Mutations in an antibody Fv designed against a CDGSH iron-sulfur domain-containing protein

The target is the CDGSH iron-sulfur domain-containing protein from Adhaeribacter: MAKTKLTVNNNGSLRIEGEFEIVDAQGNVYGLGGRELVSICRCGLSKNKPFCDGSHKGHFEHNAVAFDLPERKA

The starting Fv, with heavy (HC) and light (LC) chains each numbered sequentially, is: VH: QVQLQESGPELVKPGASVKISCKASGYTFTFYAMSWVKQSNGKSLEWIGIIAAGNSITNYNQKFKGKATLTVDQASSTAYMQLNSLTSEDSAVYYCVREDFLDPYQHYWGQGTTLTVSS VL: DIVLTQSPSSIYASLGERVTLTCKASQDVNKNVNWFQQKPGKSPKTLIYRASSLADGVPSRFSGGGSGQDYSLTISSLEFEDIGIYYCLQDYSVPDTFGGGTRLEIK

Computed backbone of the complex, before any changes:
């Protein structure tokens, strides 16, 4: 029911806001420190993956323009 | 609470170098980044660069490449900016600024370090 | 570099008036605009981040808005303590850049 919004920022992170959990591959939940909005690294440089720590700044370029994925087969 | 304590004012001669410190407290230093800002003539603000405290990755305004070097000491939660080959144009107030890339994206400013370069 | 043009350069207004400051970017900055207040002899203090979010401890008479290239800061009812210089900053594209500032004074 909760609508979660993910925003792909140009040259930067993936911002998540709304109701969500972030889990590792074993299903353990990352603690969010009471945050309802977090930024996820897209640059691969953060020391605190999956979370953004500013390492992307000046080291990551992307002009994010939304597009449609191919239709799923069914 | 977030606190940034910069080193005291500096009076230096042209050609010298100076290293300004910014001691951070009230937060987990390695989860954030520190930027530095120059304020000239009490008005003009210029971004110098940024360092991610967790991995020391930096990015510099092209204008300040070769002039400024940013480092951190994680053990003491302290950020440093070294300014080289000083001229009178480097006389300014320098601020450290903690940047939060998680939430909220707000800036916390140090008290400023006045640098005077005179012959 | 993205240029931020602040206007007006100075405002003289009466206590209790509504005051609006503007910040125009030379290109779309996708709401990555911050507003700071600097009182005489003090370091800047964050007022607004991400164009419209109010920083902790900032009075509710301050608000921010805008999108694309056009951003504004509004003080709904001017108080004596609001005297100072107001700066906008874009942190969308490196290098980060500041506007030239708007000086706010009371008549």
């Amino acid at each position: 029911m909760a609508k979660t919004k993910l925003t792909v920022n140009n040259n930067g992170s993936l911002r998540i806001e709304g109701e969500f959990e972030i889990v590792d591959a074993q299903g353990n939940v990352y603690g969010l420190g009471g945050r309802e909005l977090v930024s996820i690294c897209r640059c691969g440089l953060s020391k605190n993956k999956p979370f953004c720590d500013g390492s992307h700044k000046g080291h990551f370029e992307h002009n994010a323009v939304a597009f449609d994925l191919p239709e799923r087969k069914a | 609470q977030v606190q940034l304590q910069e080193s005291g004012p500096e009076l230096v001669k042209p050609g010298a170098s100076v290293k300004i410190s910014c001691k951070a407290s009230g937060y987990t230093f390695t989860f954030y980044a520190m930027s530095w800002v120059k304020q000239s003539n009490g008005k003009s603000l210029e971004w110098i660069g940024i360092i991610a405290a967790g991995n020391s990755i930096t990015n510099y305004n092209q204008k300040f490449k070769g002039k400024a070097t940013l480092t951190v000491d994680q053990a003491s939660s302290t950020a440093y900016m070294q300014l080289n080959s000083l001229t009178s144009e480097d006389s300014a107030v320098y601020y450290c600024v903690r940047e939060d890339f998680l939430d909220p994206y707000q800036h916390y400013w140090g008290q400023g370090t006045t640098l005077t370069v005179s012959s | 570099d993205i240029v931020l043009t602040q206007s007006p350069s100075s405002i003289y207004a009466s206590l209790g008036e509504r005051v609006t400051l503007t910040c125009k970017a030379s290109q779309d900055v996708n709401k990555n605009v911050n507003w700071f207040q600097q009182k005489p002899g003090k370091s800047p203090k964050t007022l607004i981040y991400r164009a419209s979010s109010l920083a902790d401890g900032v009075p509710s008479r301050f608000s921010g808005g805008g999108s694309g290239q056009d951003y504004s800061l509004t003080i709904s009812s001017l108080e004596f303590e609001d005297i100072g210089i107001y700066y906008c900053l874009q942190d969308y594209s490196v290098p980060d850049t500041f506007g030239g500032g708007t000086r706010l004074e009371i008549k």

All structures and binding effects described here are computed, not measured.

The variant carrying HC I50→V and HC F101→L is predicted to underperform its parent, the starting design. In the parent, HC I50 rests against target K57, while HC F101 contacts target C52, D53, G54, H56 and K57. Smaller side chains may cover this loop less well, but the variant cannot be placed reliably on the target and is dropped.

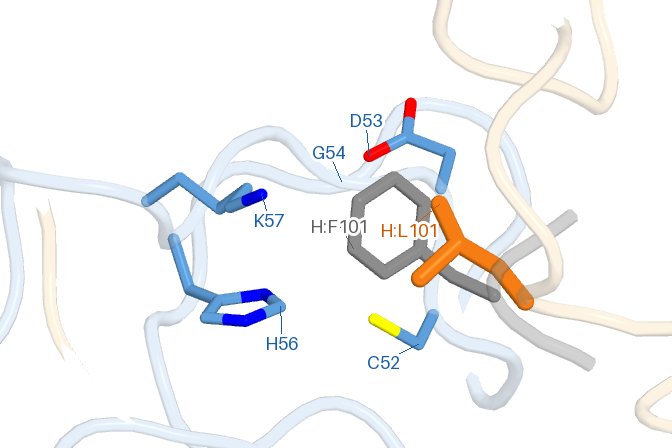
HC F101→L near target C52, D53, G54, H56 and K57, with the old side chain gray, the new one orange and target residues blue. Only one of the repeated predictions is pictured each time, with dashes for its possible hydrogen bonds; the discussion ignores those that don't recur across predictions.

Together, HC N55→T and LC K31→G strengthen predicted binding. HC T55 still touches target K47 and hydrogen-bonds to target S55, but loses the bond to the target L45 backbone. LC position 31 makes no steady contact before or after. Elsewhere, HC L102 gains a backbone-to-backbone hydrogen bond with target S39, perhaps outweighing a lost salt bridge between HC E99 and target K57. This variant becomes the parent.

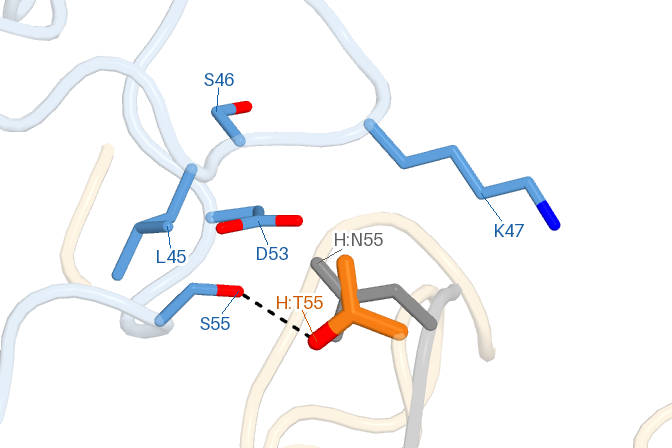
HC N55→T near target L45, S46, K47, D53 and S55.

In the HC Y32→P, HC Y105→F variant, modelled recognition is poorer than in the parent. HC position 32 stays peripheral. Lacking the hydroxyl, HC F105 exchanges a hydrogen bond to target S39 for contact with target L37, and HC L102 also loses its bonds to that serine. Looser attachment to this strand may explain the decline, despite gained contacts with target R35 and K57. The parent is kept.

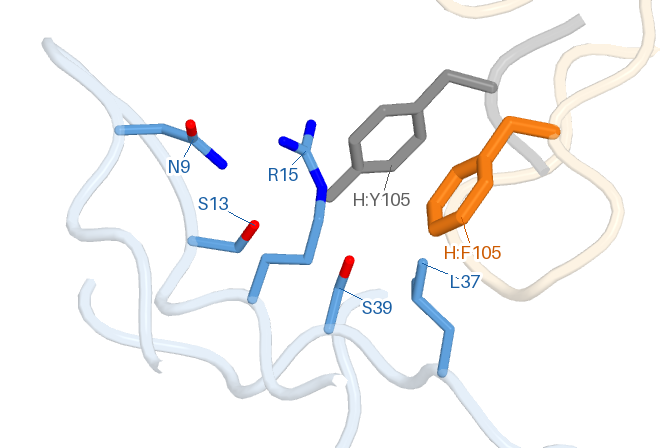
HC Y105→F near target N9, S13, R15, L37 and S39.

With HC I57→R, HC L102→G and HC Y105→F, the Fv is expected to bind far less tightly. The mutations remove the isoleucine lying against target L45, S55 and H59, the leucine against target R35 and F51, and the hydroxyl bonded to target S39. No dependable model of the complex emerges to separate these effects, and the parent stands.

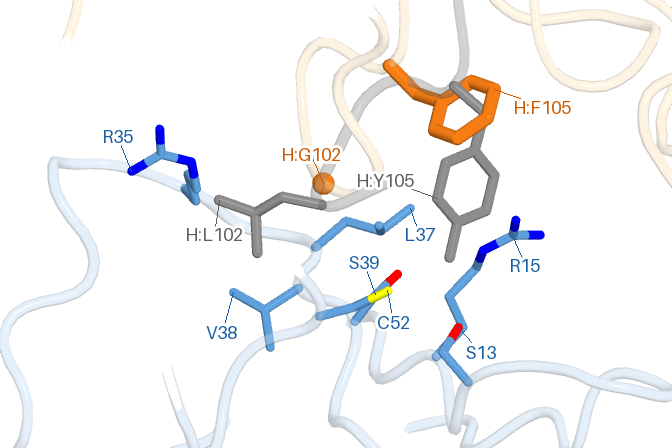
HC L102→G and HC Y105→F near target S13, R15, R35, L37, V38, S39 and C52.

When HC I50→L, HC L102→F and LC R50→N are introduced, predicted affinity falls. HC F102 keeps the backbone pairing with target S39 but loses the packing against target R35 and F51, suggesting that shape matters as well as hydrophobicity. HC L50 only grazes target G54 and K57. Easing the like-charge approach of LC R50 to target R15 does not rescue the variant, which is discarded.

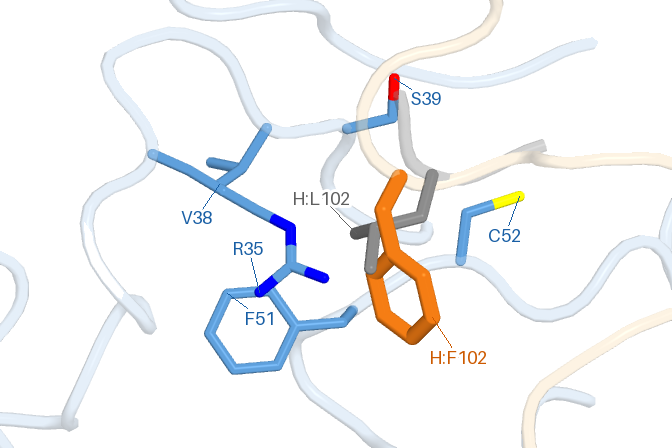
HC L102→F near target R35, V38, S39, F51 and C52.

Calculations indicate that HC F101→L with LC R50→H disfavors complex formation. HC L101 retains target G54 and H56 but loses C52, D53, K57 and its backbone bond to S39, while LC H50 scarcely reaches target R15. Leucine probably cannot span the surface that the flat aromatic ring covers. Neither mutation is kept.

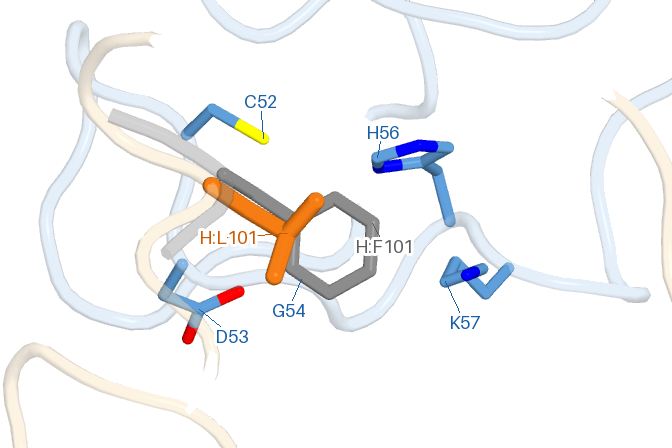
HC F101→L near target C52, D53, G54, H56 and K57.

The Fv carrying HC A52→N and LC N30→S is predicted to fall far short of the parent. HC A52 sits against target S55, whereas LC N30 only brushes target N10. Asparagine may be too large for the alanine's place, although the variant yields no trustworthy structure to confirm this. The parent is retained.

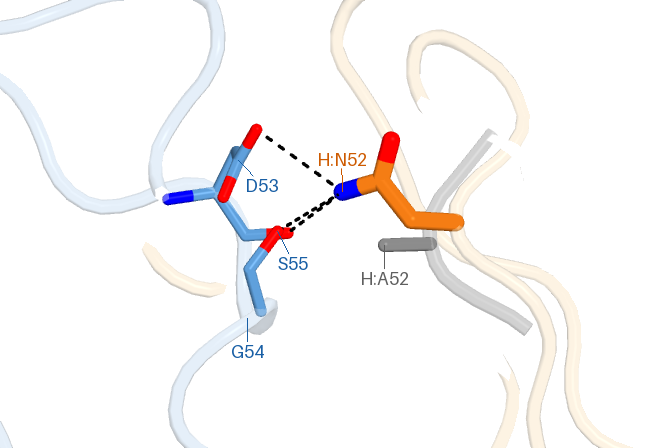
HC A52→N near target D53, G54 and S55.

HC T58→S with LC N30→Y leaves predicted binding essentially unchanged. HC position 58 bonds to target H59 through its backbone, which plausibly makes the threonine methyl dispensable, and LC Y30 remains at the fringe of target N10. HC N59 gains a hydrogen bond to the target G58 backbone as HC L102 loses contact with target R35. The pair is not carried forward.

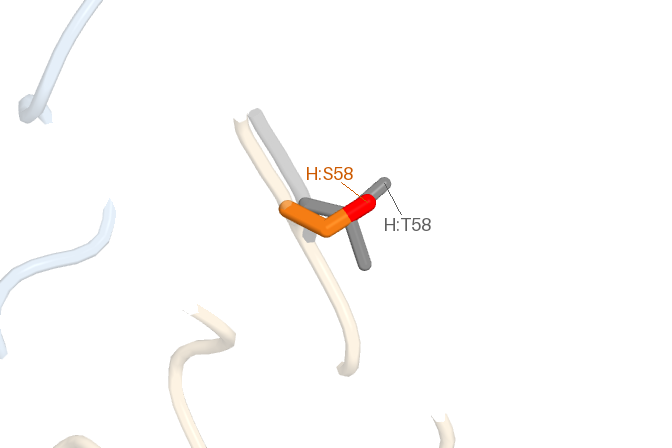
HC T58→S, with no target residue close enough to be drawn.

In the HC F31→W, HC P104→Y variant, computed recognition improves over the parent. HC W31 preserves the contact with target N48, and HC Y104 lies against target R15, where proline had no steady partner. Neighboring HC D103 gains packing and a salt bridge with target R35. The added contacts point to CDR-H3 as the source of the gain, though neither mutation is tested alone. Both enter the parent.

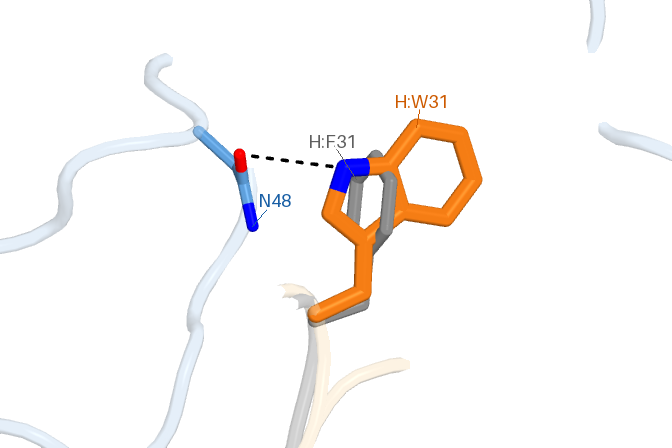
HC F31→W near target N48.

With HC G54→W, HC L102→G and LC D96→A, much weaker binding is expected. These mutations add bulk beside target K47, remove the leucine against target F51 and eliminate the carboxylate paired with target K57. Glycine might also loosen the backbone that bonds to target S39. The bound arrangement is too uncertain to apportion the loss, and the variant is set aside.

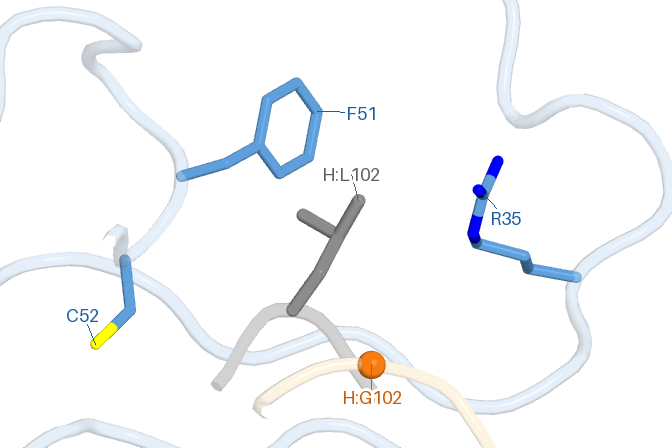
HC L102→G near target R35, F51 and C52.

When the Fv is modified by HC T55→S, HC D103→T and LC Y92→E, its predicted affinity rises. HC S55 keeps the contacts with target K47 and S55. HC T103 still meets target R35 and L37 but forfeits the salt bridge, and LC E92 hydrogen-bonds to target N10 without the former ring packing. These changes do not themselves explain the gain, which may come from HC Y104 newly bonding to target S13 and touching target S39. This variant becomes the parent.

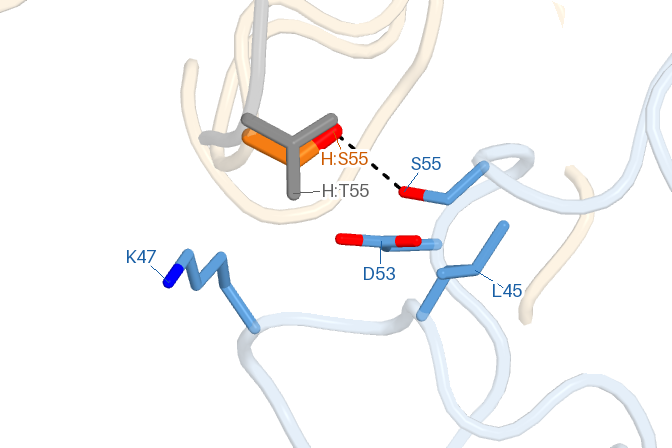
HC T55→S near target L45, K47, D53 and S55.

Calculations indicate that HC W31→A, HC L102→H and HC Y104→T together strongly disfavor complex formation. HC A31 gives up close contact with target N48 and F51, and HC T104 disengages from target S13 and S39. HC H102 keeps its backbone bonds and adds a hydrogen bond to the target C52 backbone, but loses target R35 and F51. The new polar contact seems a poor exchange for so much packing, and the parent stands.

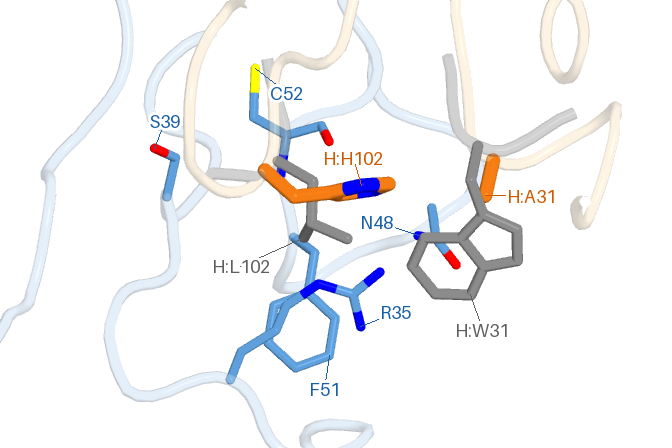
HC L102→H and HC W31→A near target R35, S39, N48, F51 and C52.

The variant carrying HC G54→A and HC T103→E roughly matches the parent in predicted binding. HC A54 makes closer contact with target K47, and HC E103 restores a salt bridge to target R35 while still touching target L37. The added contacts bring no net benefit, possibly because burying charges costs about as much as pairing them returns. Neither mutation is adopted.

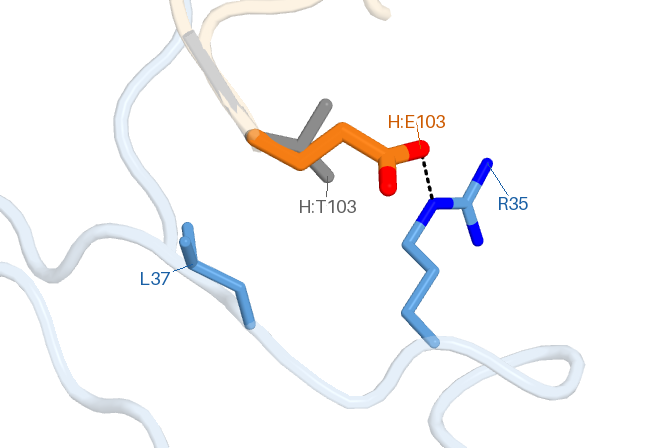
HC T103→E near target R35 and L37.

Combining HC N59→I, LC R50→K and LC D96→K greatly weakens predicted binding. HC I59 maintains contact with target K57 and G58, and LC K50 no longer approaches target R15. The likeliest cause is the charge reversal at LC position 96, which abolishes the salt bridge to target K57, although HC Y104 also loses contact with target S39. The parent is kept.

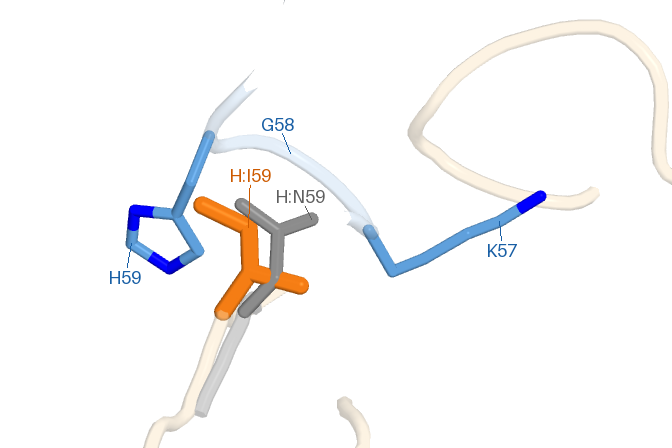
HC N59→I near target K57, G58 and H59.

In the HC N59→T, HC Y104→Q variant, modelled recognition is better than in the parent. HC T59 stays against target G58 and adds hydrogen bonds to target H59 and the target K57 backbone. HC Q104 keeps the bond to target S13 and trades contact with target S39 for packing and a hydrogen bond with target R15. Its amide, both donor and acceptor, appears well suited to this polar patch, though either mutation could drive the gain. Both enter the parent.

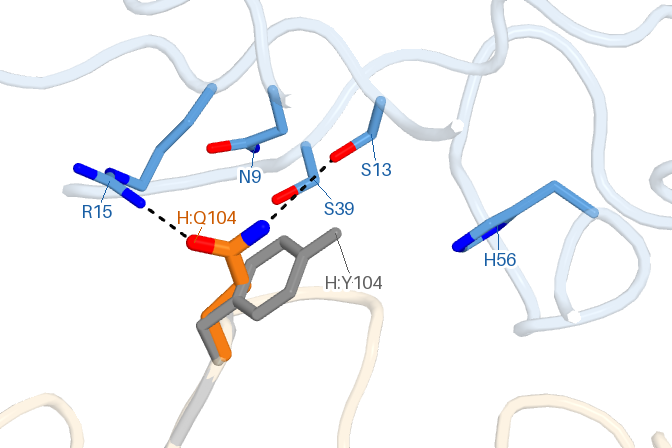
HC Y104→Q near target N9, S13, R15, S39 and H56.

With HC F101→E and HC L102→S, the Fv is expected to bind far more weakly. HC E101 loses target S39, H56 and K57 and places a negative charge near target D53. HC S102 pairs its backbone with target S39 and C52 but no longer covers target R35 and F51. The lost nonpolar packing probably outweighs the returning salt bridge between HC E99 and target K57, and the variant is dropped.

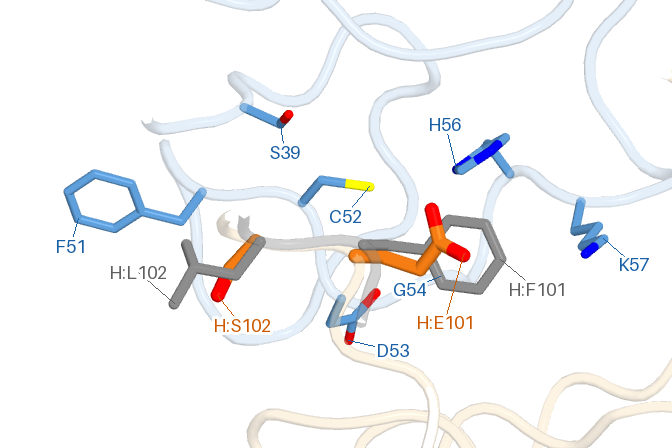
HC F101→E and HC L102→S near target S39, F51, C52, D53, G54, H56 and K57.

The best design carries HC F31→W, N55→S, N59→T, D103→T and P104→Q, with LC K31→G and Y92→E. Its interface is modelled with confidence, and it is predicted to bind far better than the start: VH: QVQLQESGPELVKPGASVKISCKASGYTFTWYAMSWVKQSNGKSLEWIGIIAAGSSITTYNQKFKGKATLTVDQASSTAYMQLNSLTSEDSAVYYCVREDFLTQYQHYWGQGTTLTVSS VL: DIVLTQSPSSIYASLGERVTLTCKASQDVNGNVNWFQQKPGKSPKTLIYRASSLADGVPSRFSGGGSGQDYSLTISSLEFEDIGIYYCLQDESVPDTFGGGTRLEIK

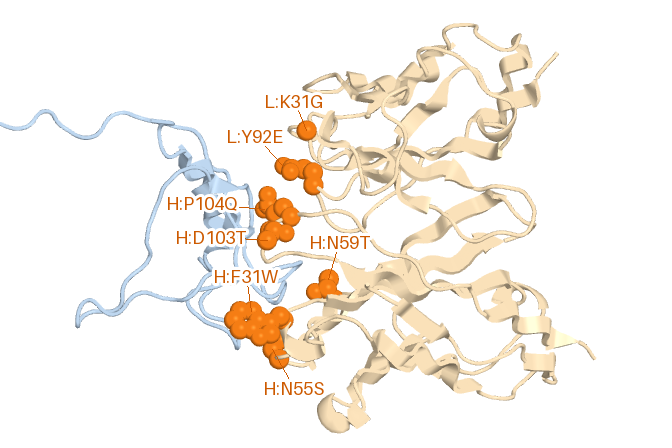
The final complex, with the target pale blue, the Fv pale orange and side chains that differ from the start as orange spheres.

The predictions favor a nonpolar CDR-H3 core, with HC F101 spread over the target loop from C52 to K57, HC L102 against target R35 and F51, and both backbones bonded to target S39. Target K57 is best met by acidic LC D96 alongside HC I50 and LC V94. Around this core, they favor an aromatic residue at HC 31 against target N48, alanine at HC 52 against target S55, and isoleucine at HC 57 against target L45 and H59.

At the polar edges, the preferred designs have small hydroxyl side chains at HC 55 and 59, glutamine at HC 104 for target S13 and R15, and a hydrogen-bonding partner for target N10 at LC 92. A salt bridge from HC 103 to target R35 appears optional. Because mutations are always tested in groups, these preferences are inferences. With that caveat, the predictions argue against replacing HC F101 or L102, altering HC I50, enlarging HC A52, removing the HC Y105 hydroxyl, and neutralizing or reversing the charge of LC D96.